Student: The target is the ribosomal processing cysteine protease Prp from Sporolactobacillaceae: MIQVQVKRTHERELQTVTITGHAEAGPYGYDLICAGVSAVTFGAVNAVEELCGVALDIEQSEDGGYLSCSIPESIQNNSREQVTLLLEGMLSSLRTIEASYSEHIQVNDRQGGGKRA

The starting binder is a nanobody, numbered sequentially along its chain: QVQLVESGGGVVQPGRSLRLSCAASGSTSIINIMGWYRQAPGKQRELVASIFVGSGITNYADSVKGRFTISRDNSKNTMYLQMNSLKPEDTAVYYCYARTFDFRPGGFALELHYWGQGTQVTVSS

Computed backbone of the complex, before any changes:
Amino acid sequence: MIQVQVKRTHERELQTVTITGHAEAGPYGYDLICAGVSAVTFGAVNAVEELCGVALDIEQSEDGGYLSCSIPESIQNNSREQVTLLLEGMLSSLRTIEASYSEHIQVNDRQGGGKRA
Amino acid sequence: QVQLVESGGGVVQPGRSLRLSCAASGSTSIINIMGWYRQAPGKQRELVASIFVGSGITNYADSVKGRFTISRDNSKNTMYLQMNSLKPEDTAVYYCYARTFDFRPGGFALELHYWGQGTQVTVSS
């Protein structure tokens, strides 16, 4: 099972998204879930750099069972808002996958996205 | 594997221009970003310019905006950095950089980073 863990600051601002595990989906057909998660996640990482000019802090294992992306602490506040929006979009896409494949992926985000007025 | 080879470095007077080239070879079809970094003595390596292979969108460090232009020739797998109005503070070793994503069965995609050997640019009176 793939686990998506979301870490937020005290003020509920997105800080880190960590993705671990494997779909454990058996033969062919189940690689689609890992491929989908990869496309959504790295698509968002690239969009952050392309559109906001910000490189996320990326850690990953060589065996492909661990990926972590974090917003760098040196980021300016206005850039942080744009980066956060793109990463919240990534989480929305991962939840869409979870809704159809709940036995293979779980998104753990107690606080959810965005600020409340 | 991706191999990157820089050329075009040298010694020039302030206000002059240089054009750096980076030829990419090997498994180039999975390259998603190319760019230039530089490292001056005693400083950390810093991004100068980047270009997204698919969209062609470019990003520049503030210190070079309006003076440097990154471009790519898709037919030759070659990237260029046109450096105009050079200043002594542009003196550094310039590195070609590429980033790839490798989609793999049974796991998450792997992001890989490739660097050239570097080419020296010296701007001095």

What does the site look like?

Tutor: It includes a helical stretch of the target from Tyr30 to Cys52, strand residues such as Ile2, Ile19 and Gln60, and loops around His22 and Gly64. Every structure and binding outcome here is computed, not measured. The starting binder has no reliable modelled placement.

Student: How would binding shift with Arg99Tyr + Phe101Met + Ala109Thr, all in CDR3?

Tutor: These have no established contacts yet. Binding would likely weaken. The mutant cannot be placed reliably either, so contacts offer no explanation.

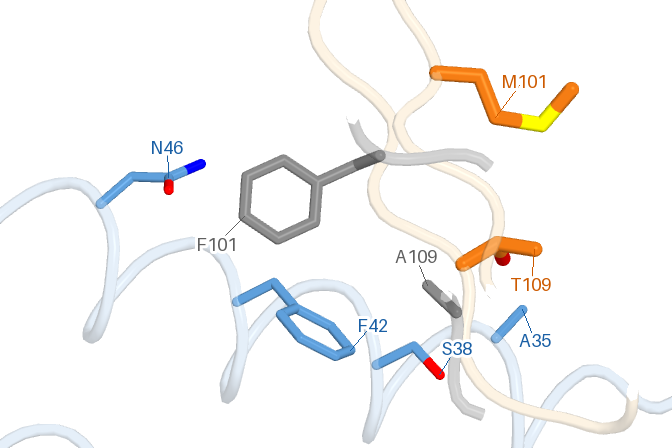
Ala109Thr and Phe101Met near target Ser38, Phe42 and Asn46, with old side chains gray, new ones orange and target residues blue. Only one of the repeated predictions is pictured each time, with dashes for its possible hydrogen bonds; the text counts only contacts that most of the models share.

Student: If we introduce Asn59Arg in CDR2, should we expect improvement?

Tutor: Asn59 has no known partner. Yes, improvement is expected. The binder now settles into place, with Arg59 hydrogen-bonding to the backbone of target Glu50 and Leu51 and resting against Gly53. Arginine's reach and positive charge probably suit the exposed carbonyls at this helix end. This becomes the parent sequence.

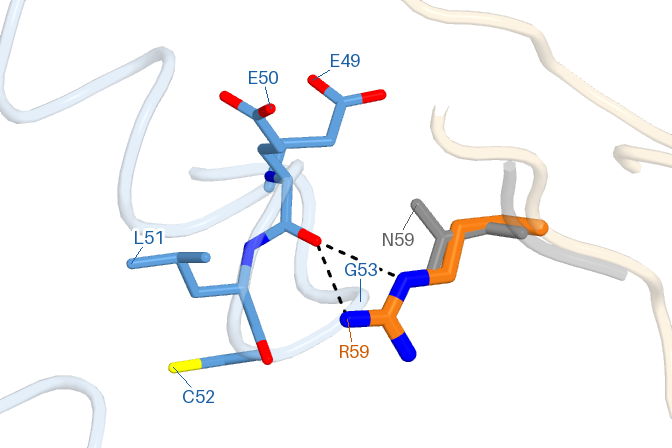
Asn59Arg beside target Glu50, Leu51 and Gly53.

Student: Which way does Ser55Asn + Phe103Ile + Leu110Ser move affinity?

Tutor: Ser55 hydrogen-bonds to target Glu50, while Phe103 lies against target Ser38 and Leu110 against Gln60. Predicted affinity drops sharply. The binder loses its defined placement, and we cannot tell which mutation is responsible.

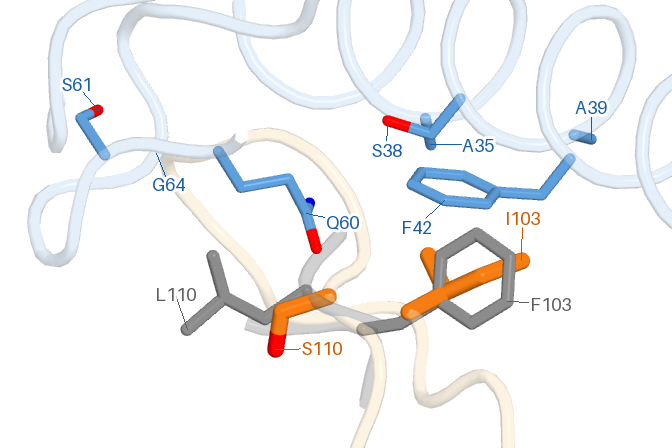
Phe103Ile and Leu110Ser near target Ser38, Phe42 and Gln60.

Student: Should I prioritize Phe52Tyr + Phe108Tyr + Leu110Phe?

Tutor: The binder's Phe52 rests on target Glu49 and Glu50, and Leu110 on Gln60. Phe108 fills a target pocket including Ile2, Ile19, Cys34 and Val37, and pairs its backbone with Gly64. No, predicted binding falls steeply, with no dependable docking. A hydroxyl may be unwelcome in that greasy pocket, though any of the mutations could contribute.

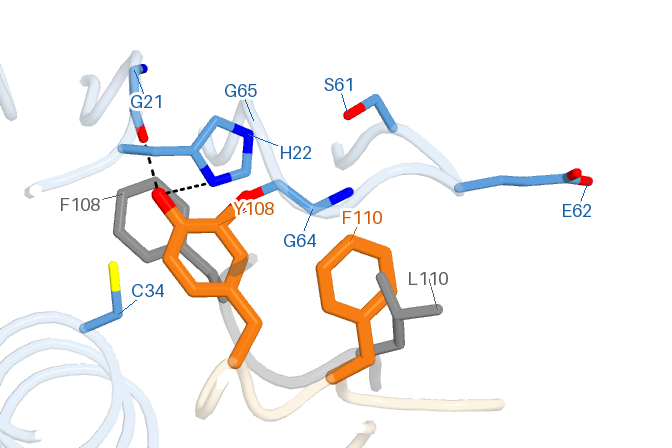
Phe108Tyr and Leu110Phe near target His22, Cys34 and Gly64.

Student: How would binding respond to Gly107Ala?

Tutor: Gly107 only grazes the target's His22, Tyr30, Cys34 and Gly64. Binding would probably not shift. Ala107 sits against Gly64, so a methyl seems to fit without adding much. The parent keeps glycine.

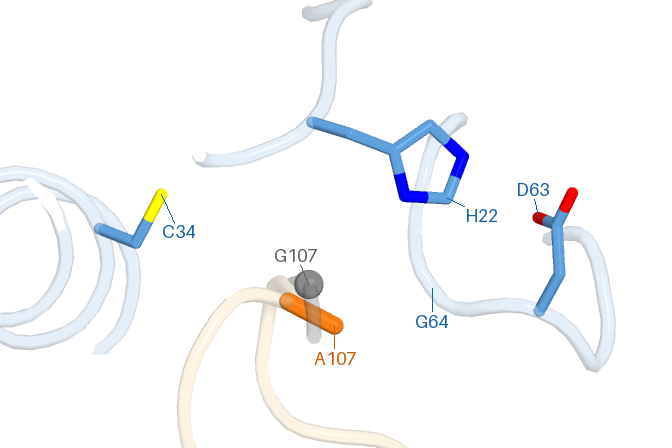
Gly107Ala near target His22, Cys34 and Gly64.

Student: Would you expect Glu111Met to improve the binder?

Tutor: Glu111, in CDR3, lies against target Phe42 and bonds through its backbone to Gln60. Yes, improvement is expected. Met111 keeps both contacts and reaches target Ile58, while the binder's Asn32 gains a hydrogen bond to Asn46. Methionine probably suits these hydrophobic neighbours better than a carboxylate does. It joins the parent sequence.

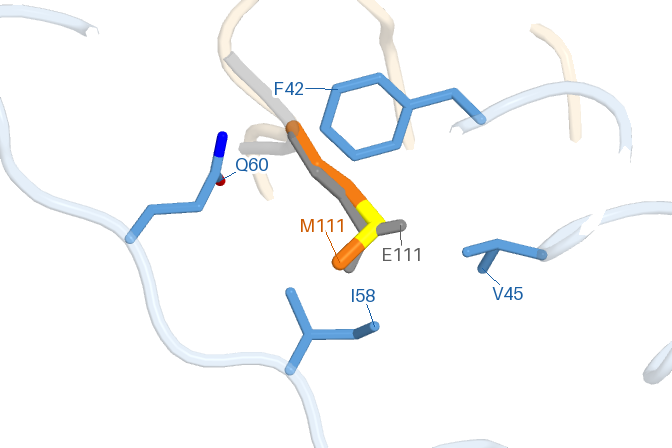
Glu111Met beside target Phe42, Ile58 and Gln60.

Student: Predict the direction of affinity with Pro105His + Gly107Phe + Phe108Pro.

Tutor: Pro105 skims target Asp31, Gly107 skims Cys34 and Gly64, and Phe108 occupies the pocket. Affinity likely drops. His105 makes a backbone hydrogen bond to target Tyr28. Phe107 takes over much of the pocket, while Pro108 lies along target Gly64 to Leu67 without the backbone bond to Gly64. Proline has no amide hydrogen to donate, which may be part of the cost.

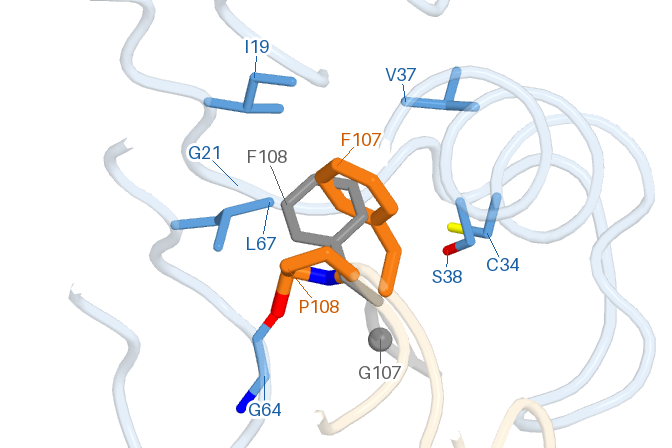
Phe108Pro and Gly107Phe near target Ile19, Val37, Gly64 and Leu67.

Student: Does Asn32Gln + Ile57Leu + Phe103Thr deserve priority?

Tutor: Asn32, in CDR1, hydrogen-bonds to target Asn46. Ile57 leans on target Glu50, and Phe103 covers Ala35 and Ser38. No, predicted binding falls. Gln32 and Leu57 keep the same partners, but Thr103 makes no lasting contact, and Met111 leaves target Ile58. Losing the ring is the likeliest cause, though it is not isolated.

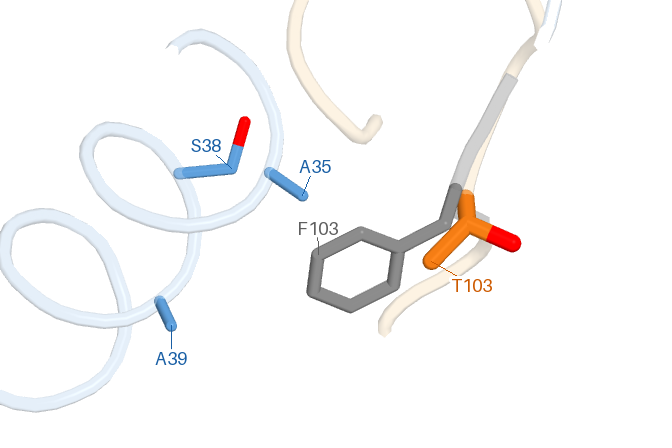
Phe103Thr near target Ala35, Ser38 and Ala39.

Student: How would binding shift with Phe52Tyr alone?

Tutor: The ring lies against target Glu49 and Glu50. Binding would likely weaken. Tyr52 hydrogen-bonds to target Asn46 and still touches Glu50, but no longer Glu49. Perhaps the new bond does not repay shifting the ring and stripping water from the hydroxyl.

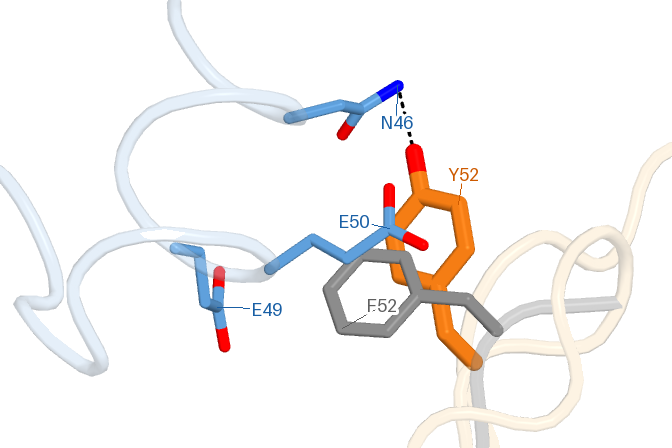
Phe52Tyr beside target Asn46, Glu49 and Glu50.

Student: Should we expect a gain from Arg59Gln + Phe103Ser + Ala109Tyr?

Tutor: Arg59 holds the target's helix end, and Phe103 covers its Ala35 and Ser38. Ala109 touches target Phe42 and bonds through its backbone to Ser38. No, expect a decline. Gln59 loses arginine's hydrogen bonds, Ser103 finds no stable partner, and Phe108 loses target Cys34 and its bond to Gly64. Tyr109 spreads onto Ala35 and Ser38, apparently without making up for those losses.

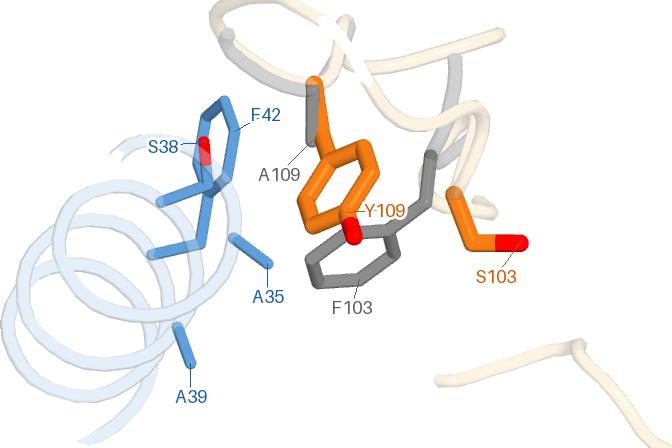
Ala109Tyr and Phe103Ser near target Ala35, Ser38 and Phe42.

Student: Where does affinity go with Ile33Arg + Ile57Leu + Phe108Leu?

Tutor: Ile33, in CDR1, just brushes target Asn46 and Glu49. Ile57 rests on Glu50, and Phe108 is in the pocket. Affinity likely rises. Arg33 forms a salt bridge with Glu49, Leu57 stays on Glu50, and Leu108 touches only Ile2 and Val37. Phe103 gains target Ala39 and Arg104 bonds to the Asp63 backbone, while the Asn32 bond and Met111's contact with Ile58 disappear. The charge pair is a plausible reason, but no mutation can take sole credit. All three enter the parent sequence.

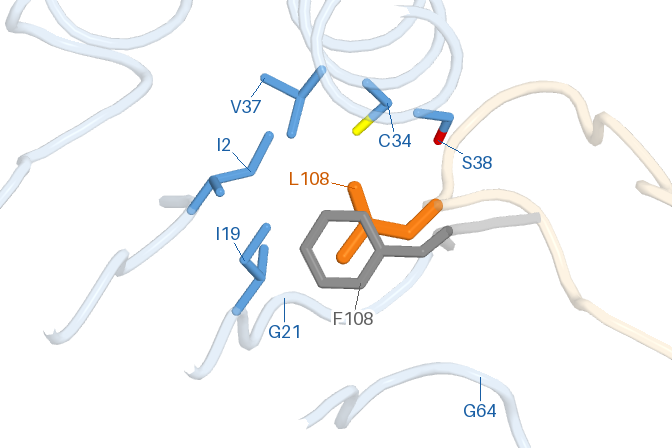
Phe108Leu near target Ile2, Ile19 and Val37.

Student: Should I prioritize Leu110Ile?

Tutor: Leu110 now lies against target Gly64. There is no particular reason to, as predicted binding is about the same. Ile110 also touches target Gln60 and Asp63, so a wider footprint need not help. The parent keeps leucine.

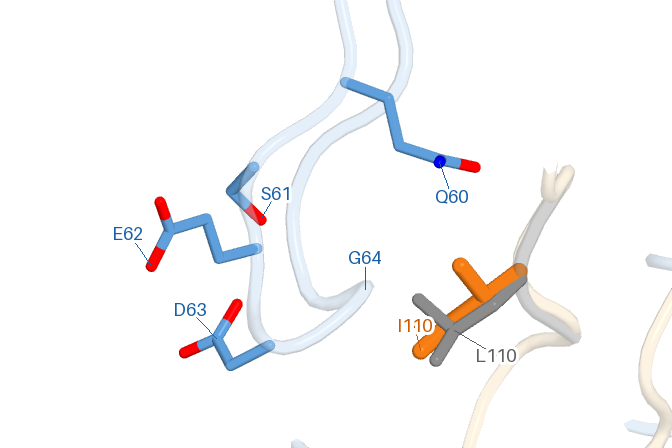
Leu110Ile beside target Gln60, Asp63 and Gly64.

Student: What would Gly107Leu + Leu108Val do to binding?

Tutor: Gly107 lightly touches target Ala23 and Cys34, and Leu108 reaches Ile2 and Val37. Binding would likely weaken greatly. Leu107 meets target His22, while Val108 bonds to the Gly64 backbone but loses the pocket contacts. Ala109 and Leu110 gain contacts with target Gln60 and Glu62, and Arg104 and Gly106 lose their bonds to Asp63 and Asp31. Valine may be too short, or leucine at 107 may displace the loop.

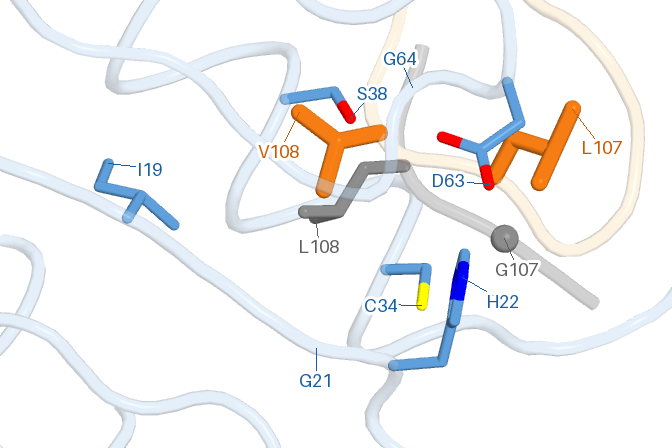
Leu108Val and Gly107Leu near target Ile19, His22 and Gly64.

Student: If we introduce Arg99Lys, should the binder improve?

Tutor: Arg99 makes a salt bridge with target Glu49 and a hydrogen bond to Asn46. No, expect a decline. Lys99 keeps only the salt bridge. Asn32 picks up Asn46 and nearby CDR3 contacts rearrange, but arginine's broad guanidinium probably serves both partners better than lysine's single amine can.

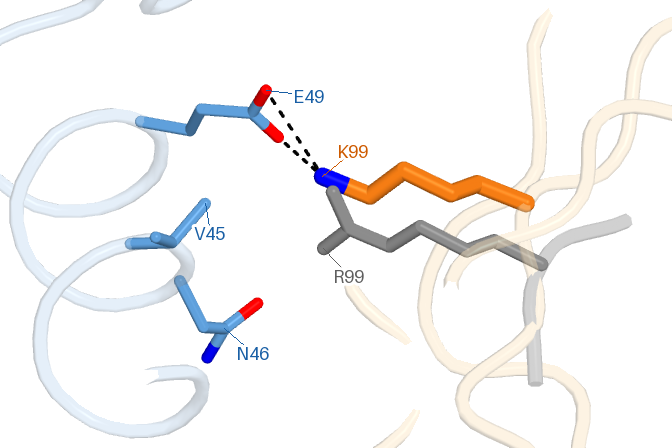
Arg99Lys beside target Asn46 and Glu49.

Student: Predict how Gly107Ala + Leu110Ile shifts affinity.

Tutor: Gly107 grazes target Ala23 and Cys34, and Leu110 rests on Gly64. Affinity likely rises. Ala107 settles against Ala23 and Ile110 stays on Gly64, although Gly106 loses its bond to target Asp31. Each mutation looked neutral alone, Gly107Ala on an earlier parent. They may shape the loop together, but the contacts do not settle why. Both are kept.

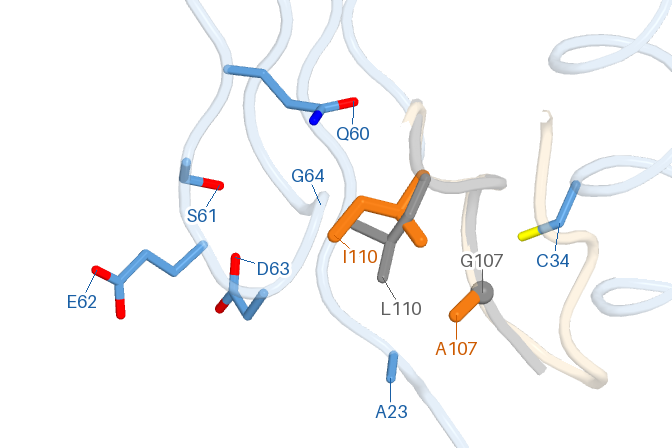
Leu110Ile and Gly107Ala near target Ala23, Cys34 and Gly64.

Student: Which design comes out best overall?

Tutor: That one, carrying Ile33Arg + Ile57Leu + Asn59Arg + Gly107Ala + Phe108Leu + Leu110Ile + Glu111Met. It is predicted to bind far better than the start, with a confidently modelled interface: QVQLVESGGGVVQPGRSLRLSCAASGSTSIINRMGWYRQAPGKQRELVASIFVGSGLTRYADSVKGRFTISRDNSKNTMYLQMNSLKPEDTAVYYCYARTFDFRPGALAIMLHYWGQGTQVTVSS

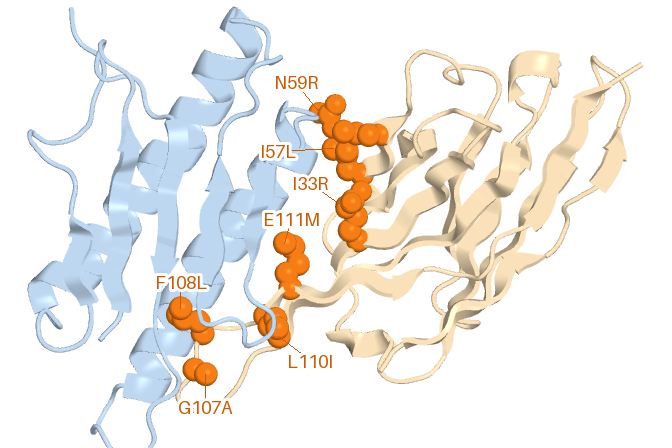
The final complex, with the target pale blue, the binder pale orange and side chains that differ from the start as orange spheres.

Student: So what does this target want from a binder?

Tutor: At the acidic helix end, the predictions favor arginines: Arg33 and Arg99 pair with target Glu49, and Arg59 holds the backbone of Glu50 and Leu51. The binder's Phe52, Ser55 and Leu57 gather around target Glu50.

Elsewhere they favor mostly nonpolar CDR3 side chains. Phe101, Ala109 and Met111 meet target Phe42, and Phe103 covers Ala35, Ser38 and Ala39. Position 108 seems to need leucine or phenylalanine to reach target Ile2 and Val37, with a small residue at 107 and an aliphatic one at 110. Hydrogen bonds involving backbone atoms tie this loop to target Glu24, Ser38, Gln60 and Asp63.

The predictions argue against tyrosine at binder position 52, lysine at 99 and glutamate at 111. Replacing Phe103, putting bulk at 107, or using tyrosine, proline or valine at 108 also looks unfavorable, though those changes appear only alongside other mutations.